The target is bis(5'-nucleosyl)-tetraphosphatase [asymmetrical], an enzyme that cleaves dinucleoside tetraphosphates. The site spans strands, loops and part of a helix, and the binder is a 72-residue minibinder. All structures and binding outcomes here are computed, and none is measured.

Target sequence: MMMEYSAGAVIYRKRNDELEYLIIQSIINRNWGFPKGHLENNETTEQAARREVFEEVGLKPTFDFNFIEKTVYALTERKSKTVTYYLAKFVKGQKVIVQEEEVLANKWVTLKEAKKYLTEHDKMRVLTAAQNYLIQ

Starting binder: QNFSRANIAYLARKAQRSSVFLRKYNKYHAVMSSGGSSEEEKREAEGELDDEERIVARALLENGVVLAPPRQ

At the start, the binder's first helix faces an acidic patch that includes target E40, E52, E55, E56 and E102. Its fourth helix lies by target I28, N29, H38 and K81. Each candidate is made from the best design so far, which I'll call the working design.

## Candidate 1: L49M and D51E

Computed against the starting design, L49M with D51E is positive for binding. Neither original residue has a steady target contact. Now binder M49, in a loop, grazes target L75, and E51, in helix 4, brushes target N29 and N31. Nearby, binder D50 gains a hydrogen bond to target Y73, and binder E52 settles against target N29. The benefit may come through these neighbours, though neither change can be credited alone. Both are carried forward.

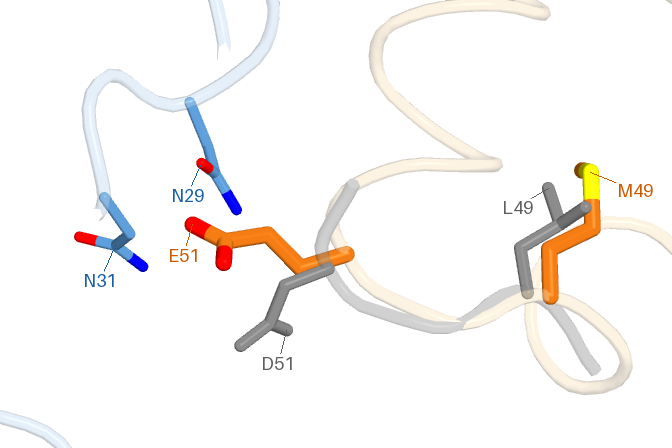
Binder changes D51E and L49M, with old side chains in gray, new ones in orange, and target N29 and N31 in blue. Throughout, dashed lines are the polar contacts of just the one model drawn; the description keeps to bonds found in a majority of the models.

## Candidate 2: K14R

The K14R variant, modelled in complex with the target, seems a weaker binder than the working design. The helix 1 lysine forms salt bridges with target E52, E56 and E102. Arginine loses the E56 bridge and sits near the positive target R51, so charge alone is apparently not enough. Lysine stays.

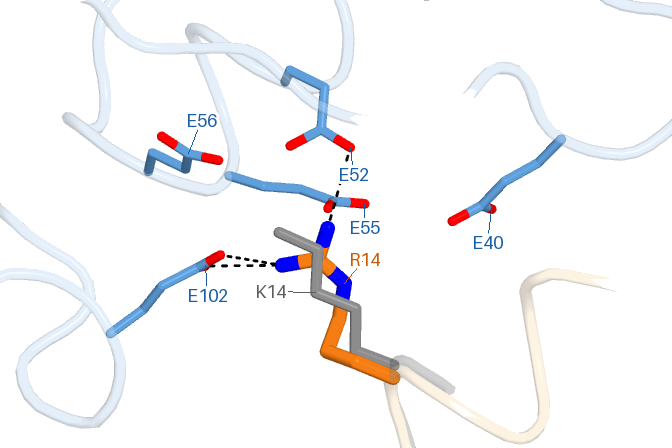
K14R with target E40, E52, E55, E56 and E102.

## Candidate 3: S18M and E48H

Against the target, S18M with E48H is predicted to make a much worse binder. Binder S18 is a loop residue just reaching target H38, while E48, in helix 3, pairs with target K79. The variant cannot be placed reliably, so its contacts offer no explanation. Neither change is kept.

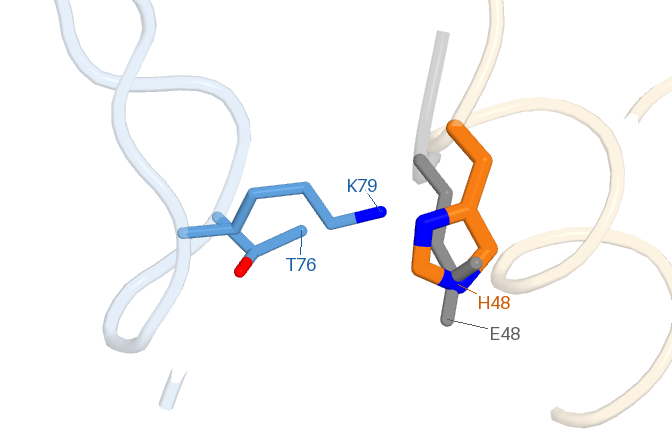
E48H overlaid on the working design's pose, with target T76 and K79.

## Candidate 4: I55Y

So, I55Y versus the working design: the variant is expected to bind far more weakly. Either side chain rests on target I28 and N29 from helix 4. Binder E53 gains packing with target H38, but the hydrogen bond from binder D50 to target Y73 goes, as does the contact between binder E52 and target N29. The bulkier ring may shift the helix. Isoleucine stays.

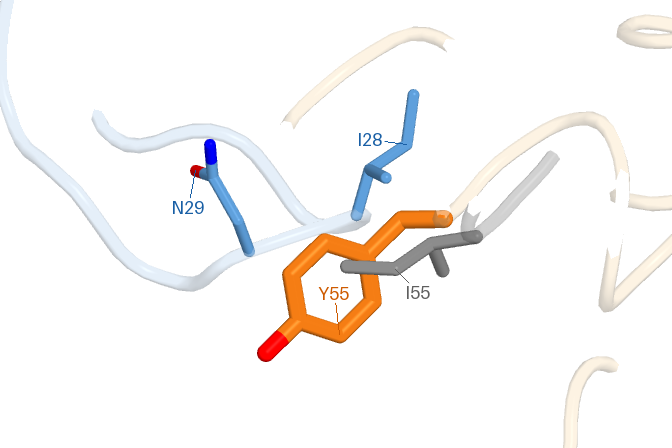
I55Y beside target I28 and N29.

## Candidate 5: Y10R and R43A

Within the binder, Y10R with R43A sharply decreases predicted affinity. Y10, in helix 1, lies across target Q99, E101 and E102 and hydrogen-bonds to E102. Arginine keeps only the E101 contact, while binder K14 loses target E52 and binder R17 loses target E40. Position 43, in helix 3, has no steady contact either way, so I suspect the lost ring, though it isn't isolated. Both changes are dropped.

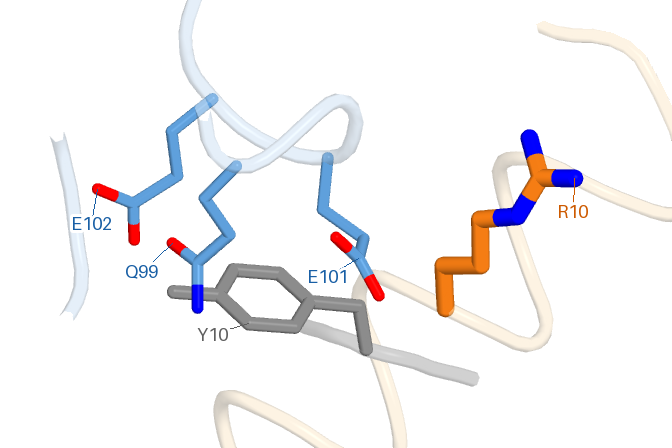
Y10R with target Q99, E101 and E102.

## Candidate 6: E53R

Computed against the working design, E53R is strongly negative for binding. This helix 4 glutamate hydrogen-bonds to target H38 and pairs with target K81, despite the like charge of target E4 nearby. Arginine might suit E4 but would probably repel K81. No dependable pose emerges to check that, and the glutamate stays.

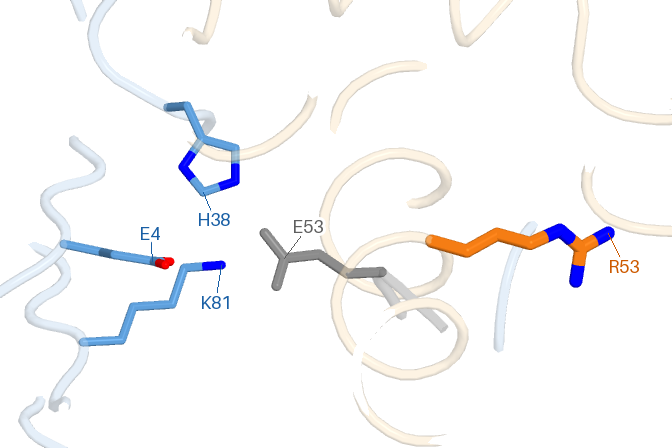
E53R overlaid on the working design's pose, with target E4, H38 and K81.

## Candidate 7: D50N and E53I

Modelled with the target, the variant carrying D50N and E53I looks like a much weaker binder. Binder D50, in the loop before helix 4, and E53 both form salt bridges with target K81. Neutralizing them plausibly removes an anchor, although the variant's placement is too uncertain to show it. Neither change is kept.

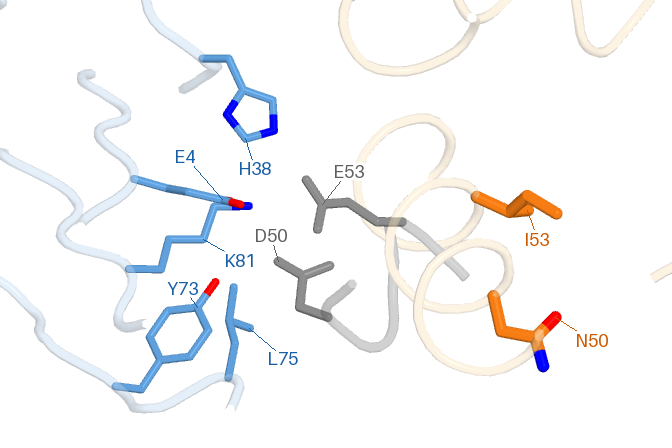
E53I and D50N overlaid on the working design's pose, with target E4, H38, Y73, L75 and K81.

## Candidate 8: K14I and E53D

Against the target, K14I with E53D makes for a far worse predicted binder. Isoleucine gives up the lysine's salt bridges and only skims target E40. The shorter aspartate keeps the hydrogen bond to target H38 but no longer pairs with target K81. Binder E52 also comes away from target S26, I28 and N29. Either change could be responsible, and both are dropped.

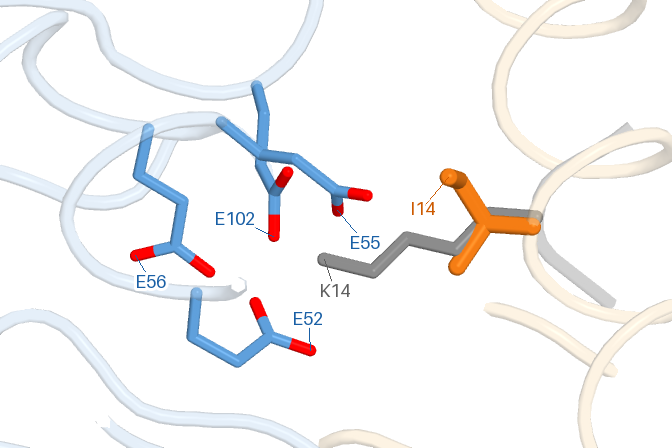
K14I with target E52, E55, E56 and E102.

## Candidate 9: K14A and E48V

Now K14A with E48V versus the working design: the variant is predicted to bind much more weakly. Alanine cannot pair with the target's acidic patch, nor valine with target K79. There is no trustworthy pose, but the earlier results at binder position 14 make the lost lysine a reasonable suspect. The working design stands.

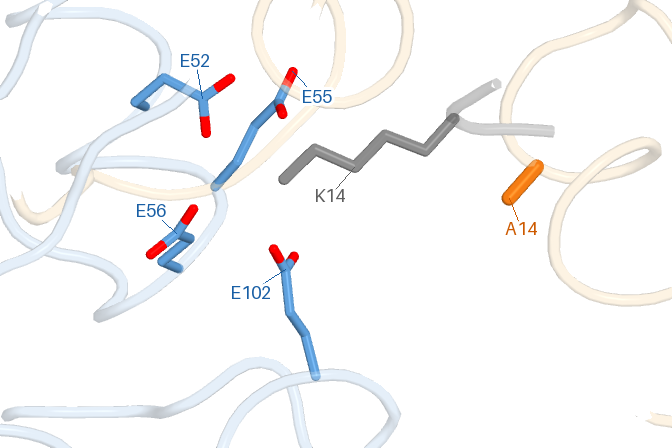
K14A overlaid on the working design's pose, with target E52, E55, E56 and E102.

## Candidate 10: Y10F

Within the binder, Y10F leaves predicted affinity about the same. Phenylalanine loses the hydrogen bond to target E102 but still covers target Q99, E101 and E102. That suggests the ring matters more than its hydroxyl. With no clear gain, tyrosine stays.

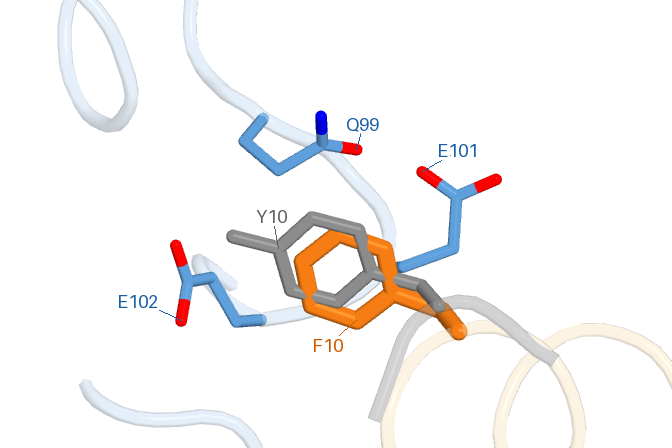
Y10F with target Q99, E101 and E102.

## Candidate 11: V20Q and I55Q

Computed against the working design, V20Q with I55Q is negative for binding. The glutamines keep the old partners: target E4 for loop position 20, and target I28 and N29 for position 55. Binder E53 gains packing with target H38, but binder E52 loses target S26, I28 and N29. As with I55Y, helix 4 may sit differently, though V20Q could contribute. Neither is kept.

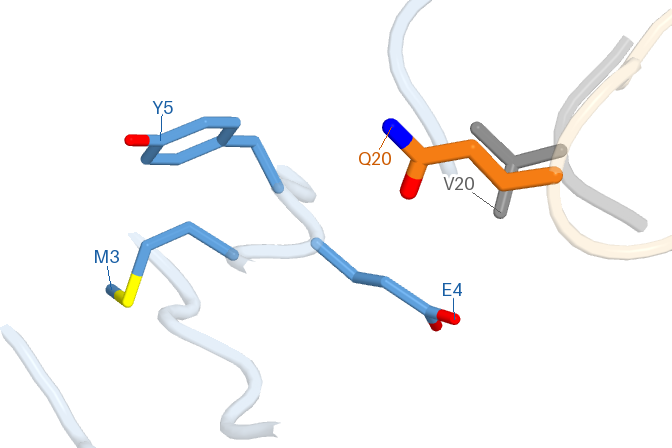
V20Q with target M3, E4 and Y5.

## Candidate 12: L22P

The L22P variant, modelled in the complex, is seemingly a stronger binder. Position 22, in helix 2, has no steady target contact before or after. In the preceding loop, however, binder S18 gains a hydrogen bond to target H38, and binder S19 now hydrogen-bonds to the backbone of target L39. Proline restricts backbone motion and may hold that loop in a useful shape. L22P joins the working design.

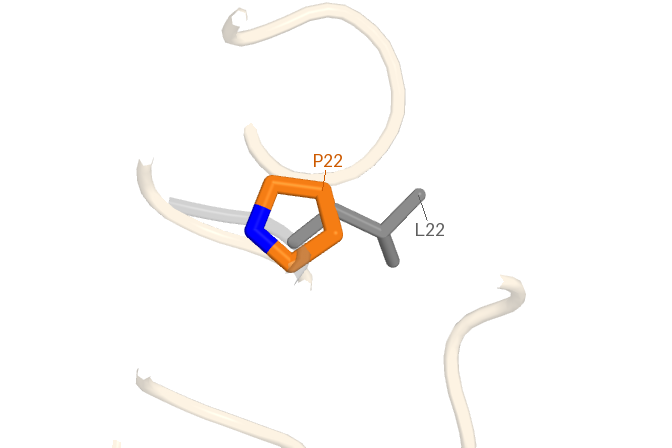
L22P, with no target residue near enough to draw.

## Candidate 13: R17E

Against the target, R17E is expected to make a much worse binder. The helix 1 arginine forms salt bridges with target E40 and E55, whereas glutamate puts a like charge beside E40. Binder K14 also trades target E56 and E102 for E55, coming close to target R51. The reversal seems to upset the wider charge network, so arginine stays.

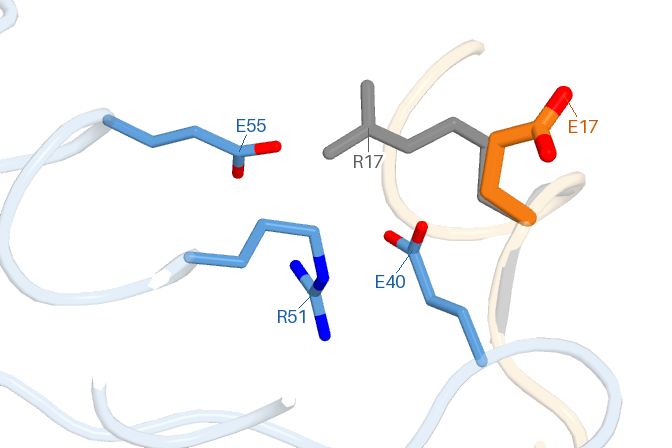
R17E with target E40, R51 and E55.

## Candidate 14: Y10F and D50E

So, Y10F with D50E versus the working design: predicted binding is far weaker. Binder D50 sits against target Y73 and pairs with target K81, and a longer acid may fit poorly there. Y10F alone is about neutral before L22P, which points toward D50E, but there is no reliable pose to support that reading. Both are dropped.

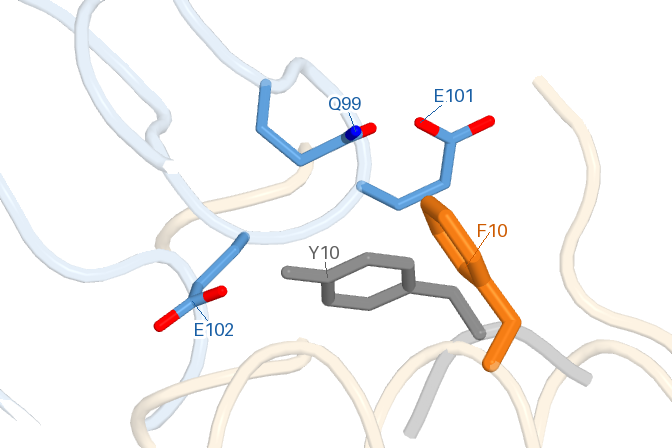
Y10F overlaid on the working design's pose, with target Q99, E101 and E102.

## Candidate 15: L11F and E48A

Within the binder, L11F with E48A increases predicted affinity. In helix 1, leucine touches target I28, while phenylalanine reaches I27 as well. A48 gives up the salt bridge to target K79 and makes only glancing contact with target E4, L75, T76 and K79. Binder K14 loses its packing against target E102 but keeps the charge pairing. Broader hydrophobic contact could explain the gain, though neither change is tested alone. Both are carried forward.

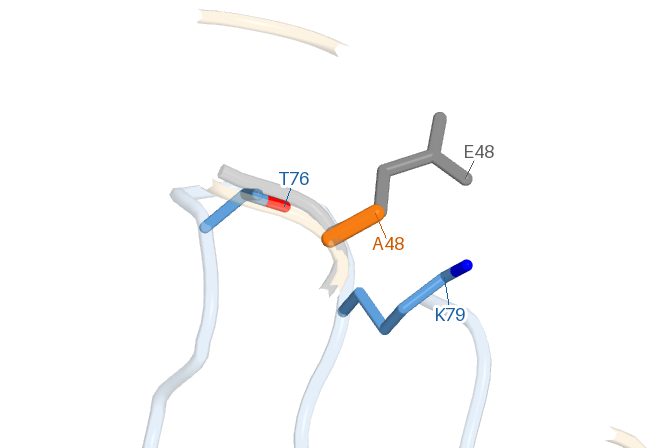
E48A with target T76 and K79.

## Candidate 16: E52K and V56N

Computed against the working design, E52K with V56N is negative for binding. Binder E52, in helix 4, hydrogen-bonds to target S26 and pairs with target K36. Lysine loses both interactions and brings a like charge near K36. Binder N56 still meets target I28, but is more polar than valine. Binder E51 also loses its hydrogen bond to target N29, and binder E53 its packing with target H38. Either change may be costly, and neither is kept.

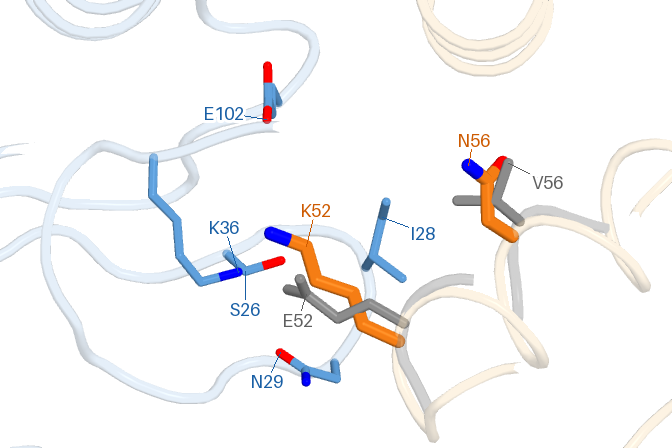
E52K and V56N with target S26, I28, N29, K36 and E102.

## The resulting design

The best design is candidate 15, which carries L11F, L22P, E48A, L49M and D51E. It is predicted to bind far better than the start, with a confidently modelled interface.

Final binder: QNFSRANIAYFARKAQRSSVFPRKYNKYHAVMSSGGSSEEEKREAEGAMDEEERIVARALLENGVVLAPPRQ

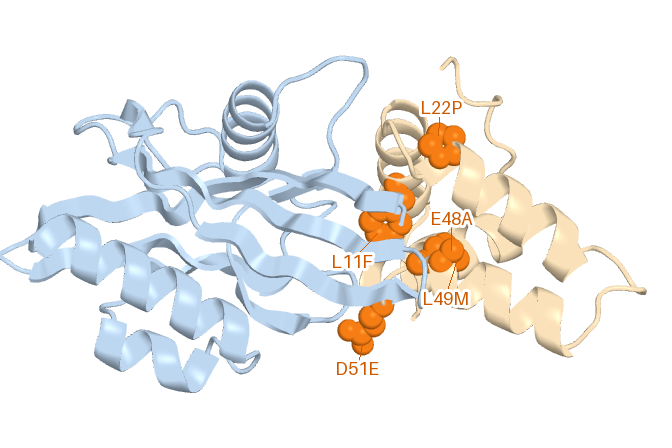
The final complex, with the target in pale blue, the binder in pale orange and side chains that differ from the start as orange spheres.

## What this target wants

On binder helix 1, the predictions favor lysine at 14 and arginine at 17 facing the acidic patch, and an aromatic ring at 10. Target I28 is surrounded by the hydrophobic binder residues F3, F11, I55 and V56. Proline at binder position 22 is favored too, apparently by helping S18 and S19 hydrogen-bond to target H38 and L39.

Around helix 4, the predictions favor acids: binder D50 and E53 for target K81, and binder E52 for target K36. The salt bridge from binder position 48 looks dispensable, at least alongside L11F.

They disfavor charge reversal at binder positions 17 and 53, tyrosine at 55, and even the conservative arginine at 14. Replacing binder D50 or E52, or putting polar side chains at 55 and 56, also looks unfavorable, though that evidence comes from paired changes.